Side-chain substitutions in a nanobody designed against PylS

The target is archaeal PylS: MSDLVSSNEKEIAGMLRSPSRHQLAALEEDLAAALIARGFIEVKTPAFVSVASLEKMTITPEHPLYKQVFMIDDKRCLRPMHAMNLYYVMRKLRDHTDGPVKIFEIGSCFRKESHSGSHLEEFTMLNLVELGPEGDATEALKDHIGAVMKVTGLEYTLVREESDVYVETLDVEIDGGEVASGAVGPHVLDNAHDIHEPWSGIGFGLERLLMIMNEKSTVKKTGRSLSYLNGAKIN

The starting nanobody, numbered sequentially along its chain: EVQLVESGGGLVQPGGSLTLSCAASGFNLSNLLRAWYRQAPGKKRELVAYIFPSGEPVYMKSVKGRFTISRDNAKNSVYLQMNSLRAEDTAVYYCAAIDVWKEKIYWGQGTLVTVSS

Computed backbone of the complex, before any changes:
Amino acid sequence: MSDLVSSNEKEIAGMLRSPSRHQLAALEEDLAAALIARGFIEVKTPAFVSVASLEKMTITPEHPLYKQVFMIDDKRCLRPMHAMNLYYVMRKLRDHTDGPVKIFEIGSCFRKESHSGSHLEEFTMLNLVELGPEGDATEALKDHIGAVMKVTGLEYTLVREESDVYVETLDVEIDGGEVASGAVGPHVLDNAHDIHEPWSGIGFGLERLLMIMNEKSTVKKTGRSLSYLNGAKIN
Amino acid sequence: EVQLVESGGGLVQPGGSLTLSCAASGFNLSNLLRAWYRQAPGKKRELVAYIFPSGEPVYMKSVKGRFTISRDNAKNSVYLQMNSLRAEDTAVYYCAAIDVWKEKIYWGQGTLVTVSS
């Protein structure tokens, strides 16, 4: 009588025999390399942020997003996004150059699950921003999106919309689903952060990109997990 | 439906003072930025000041030190105290409520401020 090894068991055995980077870490590395080659500076900012920084983004106790924030204490929380930290870093780097400021961060963001389980409570965002791009900021953003999506090998569409608070928004969709949300400034909040130039920026959820790249039905198989390792169930 | 109604505009001499008020109807603007813009004849509408839900103000350079923005969330109202007025402050002043996350700005109808001898 022969035992058949499941595809799960074969994948696990393969990983134990020939270790490699976790798929999420490998995607992060490839994206970082592509952006560094385009002149972006990688930044690493704290995951612990002040409640005051939320309020500076107009996220107050009455705001729906506030209910999703993981509070540590009365003054500190886990960042639900990169934006507040990136505003600060790009403003400080502006003092050191007359040219474009191009930065990116790849790191965890945190939001409480409230409804469908359509997202992880700890998820990985790539955010990039260019302050003071040469030429048209929208075209610069399209070029940066192209570089990121080339790493993934995925076909995509761009969805452009007018905005009362930005110059415009530019979202990345695959099969009608949003995988990235981007915008072209100026933005009404820029003055509070001492930003006075055009800019462009976009955020990508990496677990969702991996889910699509690997043809999975859920981000639970591509993110941080005690049940899955590179999509293989381990328990 | 959100409606914003400015009041308090008028004629004032240079160096004088004036207080603008903006009452809002429509529910629950306490989470929004509240702002004052102005538009002088032949010019583009420009931001004057805004104030966060927390009460933290931000001022444009041309008015900093002379103007004070404040808000009363219980009354759904925002105010602009204008001191040391100059001829260049002559404009139609608009109050606004800004929903950053819905990407929407609500405008008032405007109130005229004339600074003249």

All structures and outcomes here are computed predictions, with no binding measurements behind them.

1. The starting design is the first reference, and the first substitution is Leu33 to Lys in CDR1, where the leucine rests against target Thr58. The modelled interface deteriorates. The variant cannot be placed reliably on the target, so there are no new contacts to inspect, but a charge may be unwelcome at this packing site.

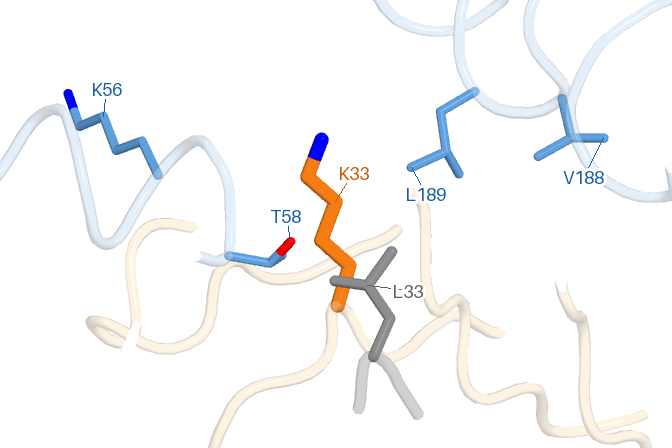
Leu33 to Lys, with the old side chain in gray, the new one in orange, and target Lys56, Thr58, Val188 and Leu189 in blue. Only one of the repeated predictions is pictured each time, with dashes for its possible hydrogen bonds; a bond that most other predictions lack is treated as absent in the text.

2. Ile98 to Pro changes a CDR3 residue that grazes target Val165 and Val188. Here too the modelled interface deteriorates, and no dependable binding arrangement emerges. Proline restricts the backbone and lacks an amide hydrogen, so it may distort the base of the loop.

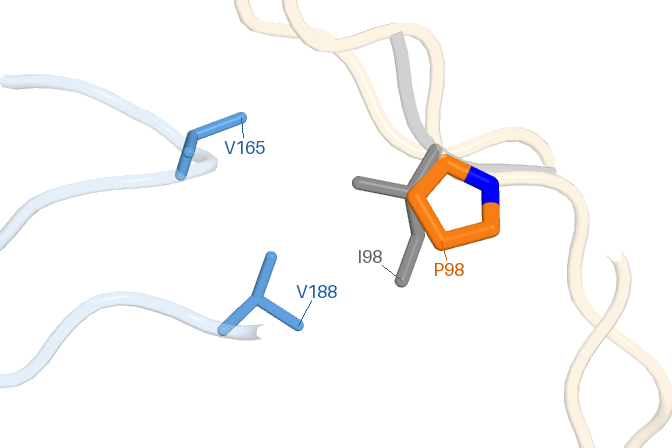
Ile98 to Pro, with target Val165 and Val188.

3. Ile105 to Lys, in CDR3, replaces a residue that lies against target Asp164 and hydrogen bonds to it through its own backbone. The modelled interface is essentially unchanged, and the reference stays. Lysine retains both interactions and adds a hydrogen bond to the aspartate's backbone. Its long hydrocarbon stem probably stands in for isoleucine.

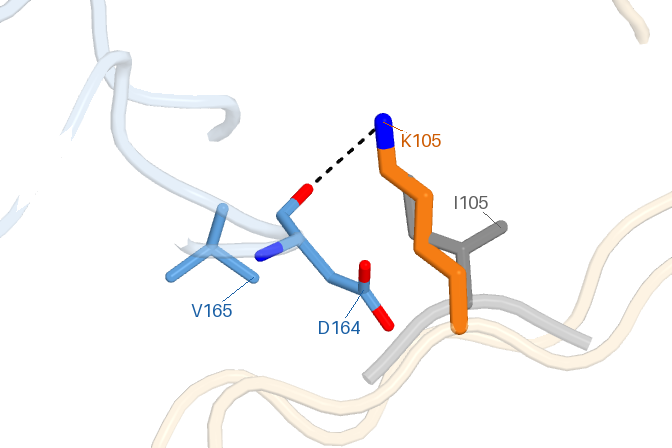
Ile105 to Lys, with target Asp164 and Val165.

4. Val100 to Ile enlarges a CDR3 side chain that meets target Thr58 and Leu189. This leaves the modelled interface about level, so valine stays. Isoleucine only brushes those residues, and binder Phe52 loses contact with target Thr58, suggesting that the extra carbon finds no useful space to fill.

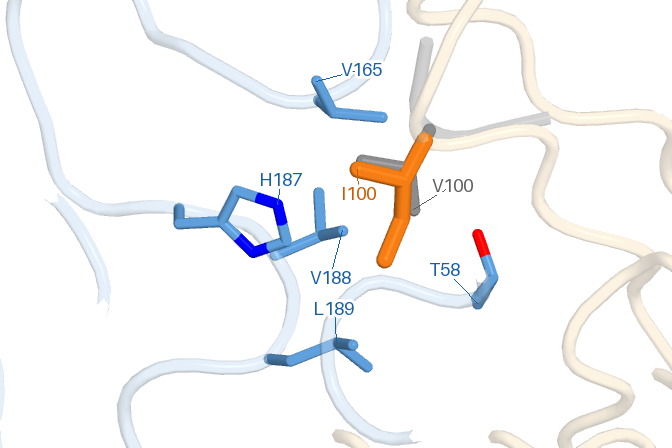
Val100 to Ile, among target Thr58, Val165, His187, Val188 and Leu189.

5. Ile105 to His puts a ring at the CDR3 position that touches and hydrogen bonds to target Asp164. The modelled interface deteriorates, and the variant's placement is too uncertain to read contacts from. Since lysine is tolerated, the trouble may be the ring's rigid shape more than its polarity.

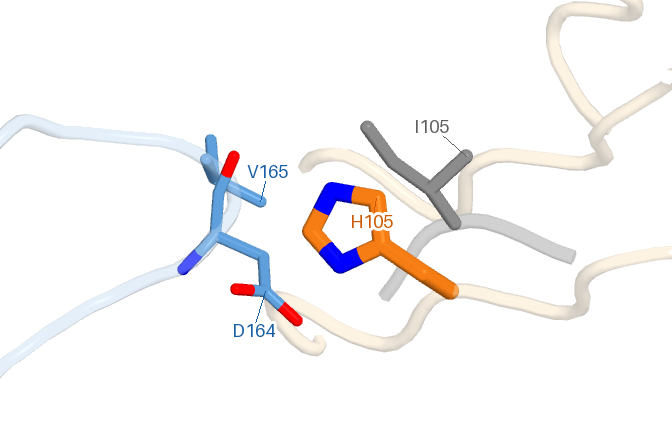
Ile105 to His, beside target Asp164 and Val165.

6. Phe52 to Ile removes a CDR2 ring that spans target Glu55, Lys56, Thr58, Leu189 and Ala192. The modelled interface holds steady, and the substitution is not kept. Isoleucine merely skims target Glu55 and Lys56, but binder Pro53 now reaches target Thr58 and binder Trp101 reaches target Leu65, which may offset the loss.

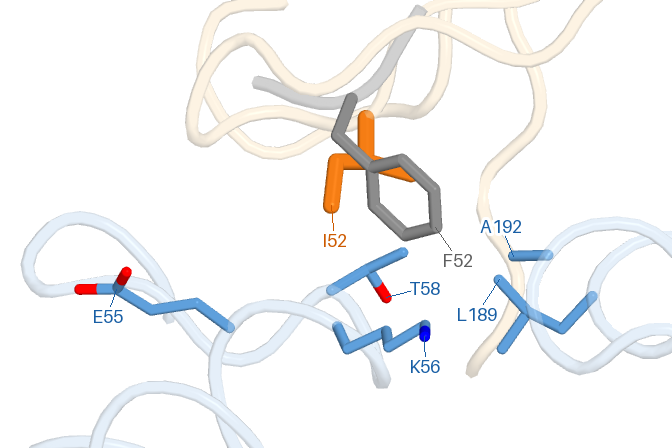
Phe52 to Ile, with target Glu55, Lys56, Thr58, Leu189 and Ala192.

7. Val58 to His alters a CDR2 residue sitting against target Asn191 and Ala192. There is little net change in the modelled interface, and the reference stands. Histidine contacts target His193 instead, and binder Tyr37 and Leu47 gain hydrogen bonds to the target. Costs elsewhere may cancel these gains: binder Met60 and Trp101 lose contacts, and binder Glu56 approaches the similarly charged target Glu55.

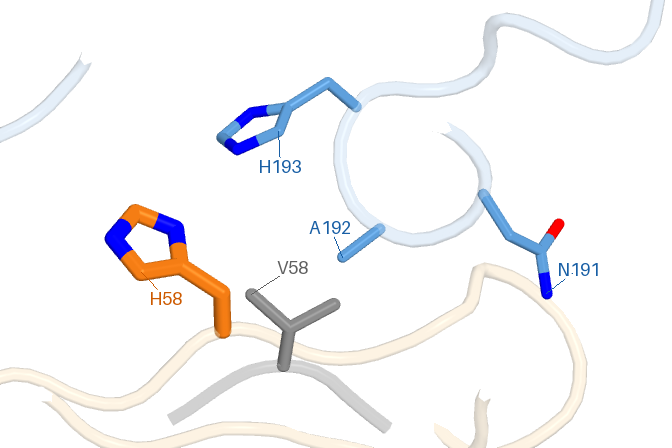
Val58 to His, near target Asn191, Ala192 and His193.

8. Glu103 to Leu removes a CDR3 charge. The glutamate hydrogen bonds to target Ser163, pairs backbones with Asp164, and leans on Val165 and Tyr166. The modelled interface comes out much the same, so glutamate remains. Leucine preserves the pairing and packing and touches Ser163 without a hydrogen bond, which suggests that the charge is dispensable.

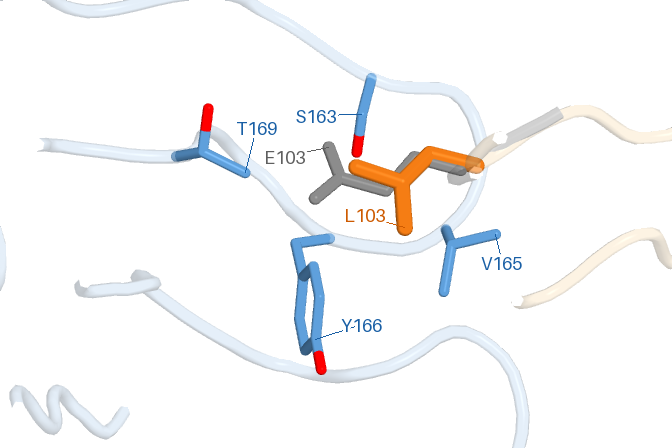
Glu103 to Leu, with target Ser163, Val165, Tyr166 and Thr169.

9. Tyr50 to Val shrinks a CDR2 residue that hydrogen bonds to the backbone of target Val188 and Ala192 and presses against Asn191 and Ala192. The modelled interface deteriorates. Valine makes only glancing contact with target Leu189 and Ala192. It is probably too short to fill the ring's space, and new contacts from binder Tyr37 and Leu47 apparently do not compensate.

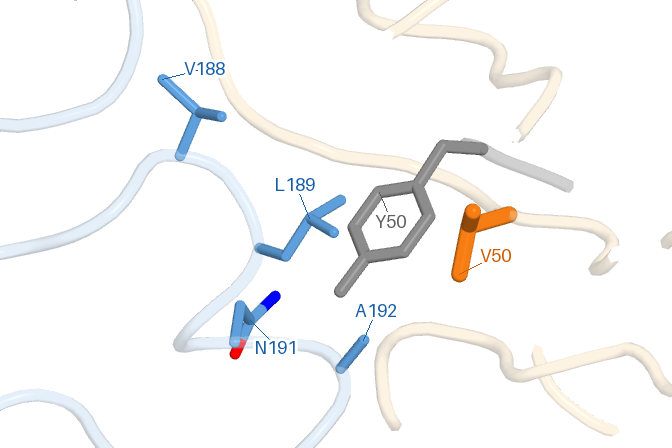
Tyr50 to Val, with target Val188, Leu189, Asn191 and Ala192.

10. Asn31 to Ile swaps a polar CDR1 residue touching target Glu62 for a nonpolar one. The modelled interface improves, and this variant becomes the reference. Isoleucine contacts both Glu62 and His63 of the target, while binder Trp101 gains target Leu65. Broader packing along this target loop is the likely benefit.

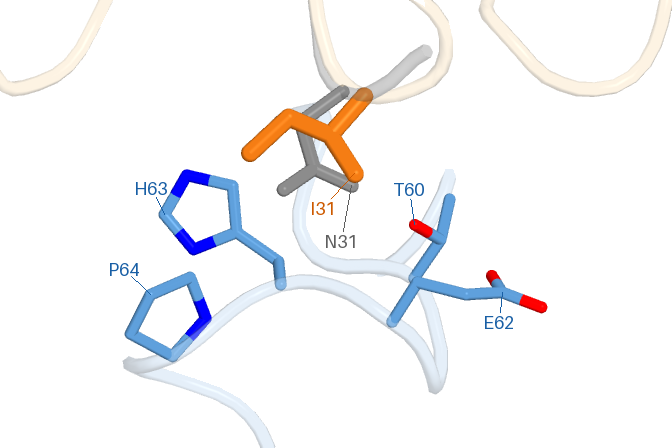
Asn31 to Ile, alongside target Thr60, Glu62, His63 and Pro64.

11. Ile105 to Thr puts a smaller, polar residue at the CDR3 contact with target Asp164. Relative to the new reference, the modelled interface deteriorates. Like lysine, threonine keeps the existing interactions and adds a hydrogen bond to the aspartate's backbone, so the contacts do not explain the result. The position may prefer a longer aliphatic stretch, which isoleucine and lysine have and threonine and histidine lack.

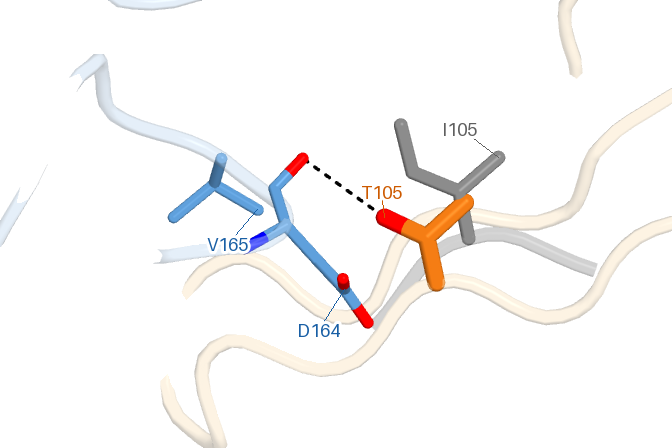
Ile105 to Thr, with target Asp164 and Val165.

12. Arg34 to Met changes a CDR1 residue with no consistent target contact. The modelled interface deteriorates. Methionine makes no lasting contact either, but binder Ile31 loses target His63, and binder Tyr50 trades its hydrogen bonds to the target backbone for interactions with target Leu189 and His193. Arginine may help position the residues that do the binding.

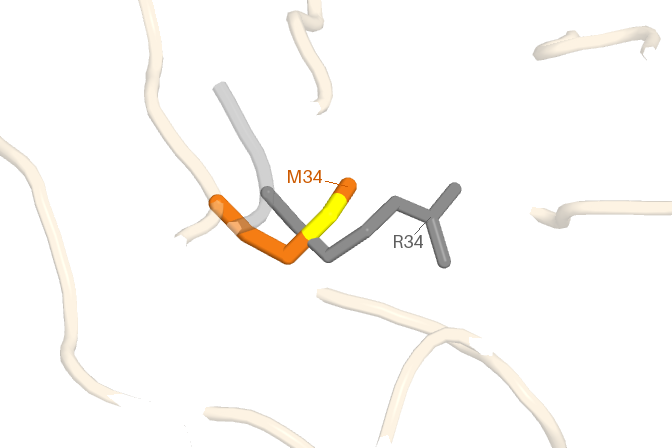
Arg34 to Met, with no target residue near enough to show.

13. Ser54 to Gly removes a CDR2 side chain that also has no persistent contact with the target. The modelled interface improves, and Gly54 joins Ile31 in the reference. No new contact accounts for this, though glycine's backbone freedom might let the CDR2 turn sit more comfortably.

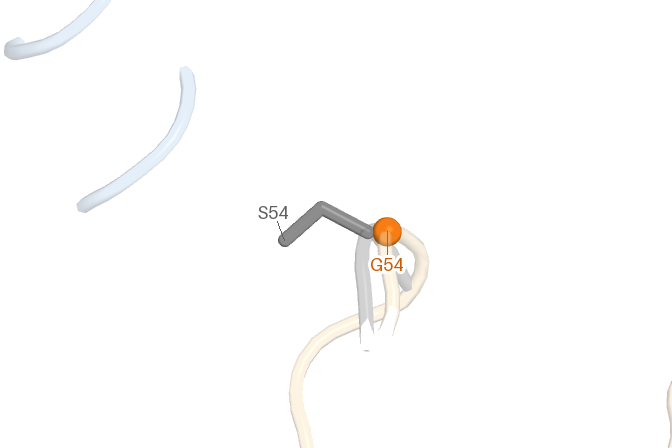
Ser54 to Gly, with no target residue close enough to appear.

14. Tyr50 to Phe deletes the hydroxyl from the CDR2 residue that hydrogen bonds to the backbone of target Val188 and Ala192 and rests on Ala192. The modelled interface improves greatly, making this the reference. The ring now lies against target Val188 and Asn191. Binder Leu47, Val100 and Ile105 gain contacts with target Val188, His187 and Val165 respectively, while binder Glu103 loses its hydrogen bond to target Ser163. Given the valine result, the ring seems to be what matters, and the hydroxyl may have prevented a closer fit.

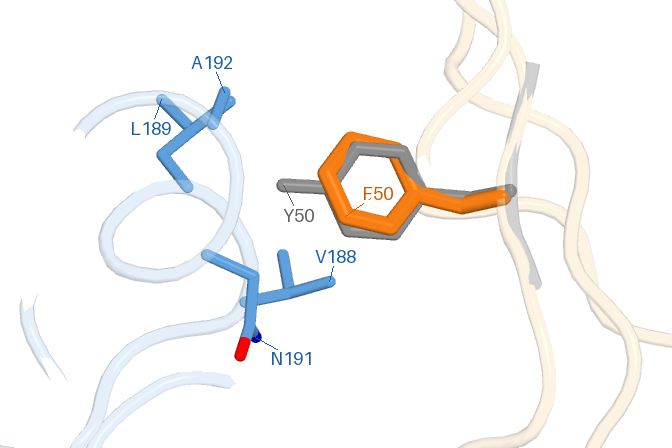
Tyr50 to Phe, with target Val188, Leu189, Asn191 and Ala192.

15. Trp101 to Lys replaces a CDR3 residue nestled among target Met57, Ile59, His63, Leu65 and Met81, with hydrogen bonds to Thr58 and the Met57 backbone. The modelled interface deteriorates sharply. Lysine touches only His63, and binder Phe50 loses target Asn191. A thin, charged chain probably cannot fill this largely hydrophobic pocket as the indole does.

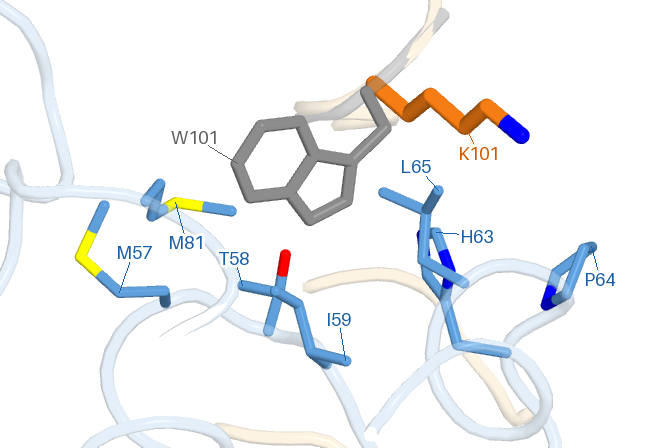
Trp101 to Lys, among target Met57, Thr58, Ile59, His63, Pro64, Leu65 and Met81.

16. Leu33 to Phe enlarges the CDR1 residue that now touches target Thr58 and Leu189. The result is a large deterioration in the modelled interface. Phenylalanine keeps those contacts and adds target Thr60, but despite some gains elsewhere, binder Ile31 loses target His63, and binder Leu47 and Phe50 lose target Val188. The ring may wedge the surfaces out of register. With lysine also unfavorable, the site appears to suit a medium-sized nonpolar residue.

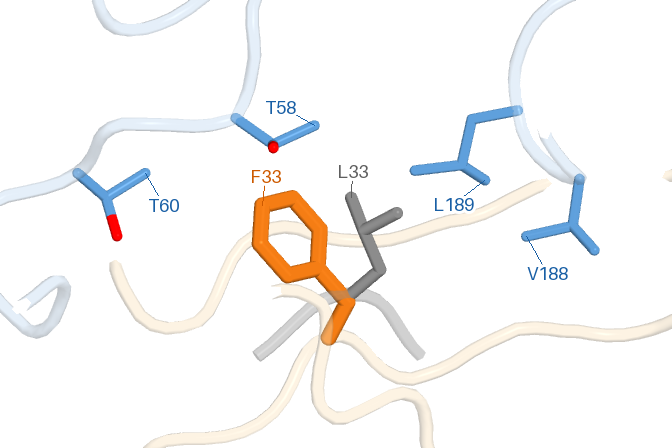
Leu33 to Phe, with target Thr58, Thr60, Val188 and Leu189.

The best design is variant 14, which carries Asn31 to Ile, Tyr50 to Phe and Ser54 to Gly. Its interface is confidently modelled and greatly improved over the start.

Its sequence is: EVQLVESGGGLVQPGGSLTLSCAASGFNLSILLRAWYRQAPGKKRELVAFIFPGGEPVYMKSVKGRFTISRDNAKNSVYLQMNSLRAEDTAVYYCAAIDVWKEKIYWGQGTLVTVSS

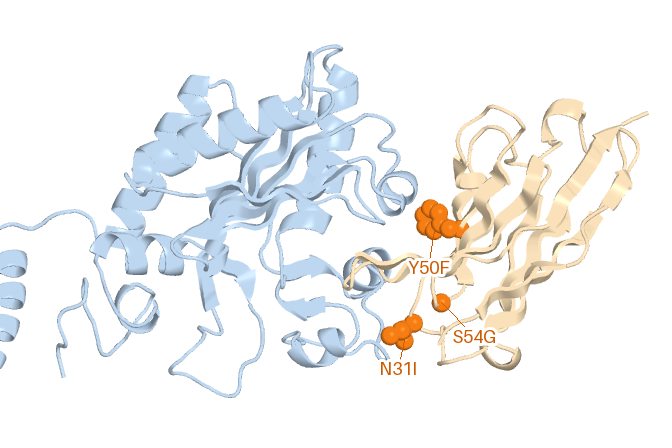
The whole final complex, with the target in pale blue, the binder in pale orange, and side chains that differ from the start as orange spheres.

Against PylS, the predictions favor two aromatic anchors on the binder: Trp101 in the pocket lined by target Met57, Ile59, His63, Leu65 and Met81, and Phe50 against target Val188 and Asn191. Around them, they favor medium-sized aliphatic residues, with binder Ile31 on target Glu62 and His63, binder Leu33 on target Thr58 and Leu189, and binder Ile105 along target Asp164 and Val165. Away from direct contact, the binder does better with Gly54 and Arg34, possibly because of loop shape.

Binder positions 52, 58, 100 and 103 also touch the target, but each tolerates the one alternative tried in the starting design, as position 105 tolerates lysine. The changes to avoid, according to the predictions, are lysine or phenylalanine at 33, methionine at 34, a small side chain or a restored hydroxyl at 50, proline at 98, lysine at 101, and histidine or threonine at 105. Overall, they favor well-fitted nonpolar packing over extra hydrogen bonds.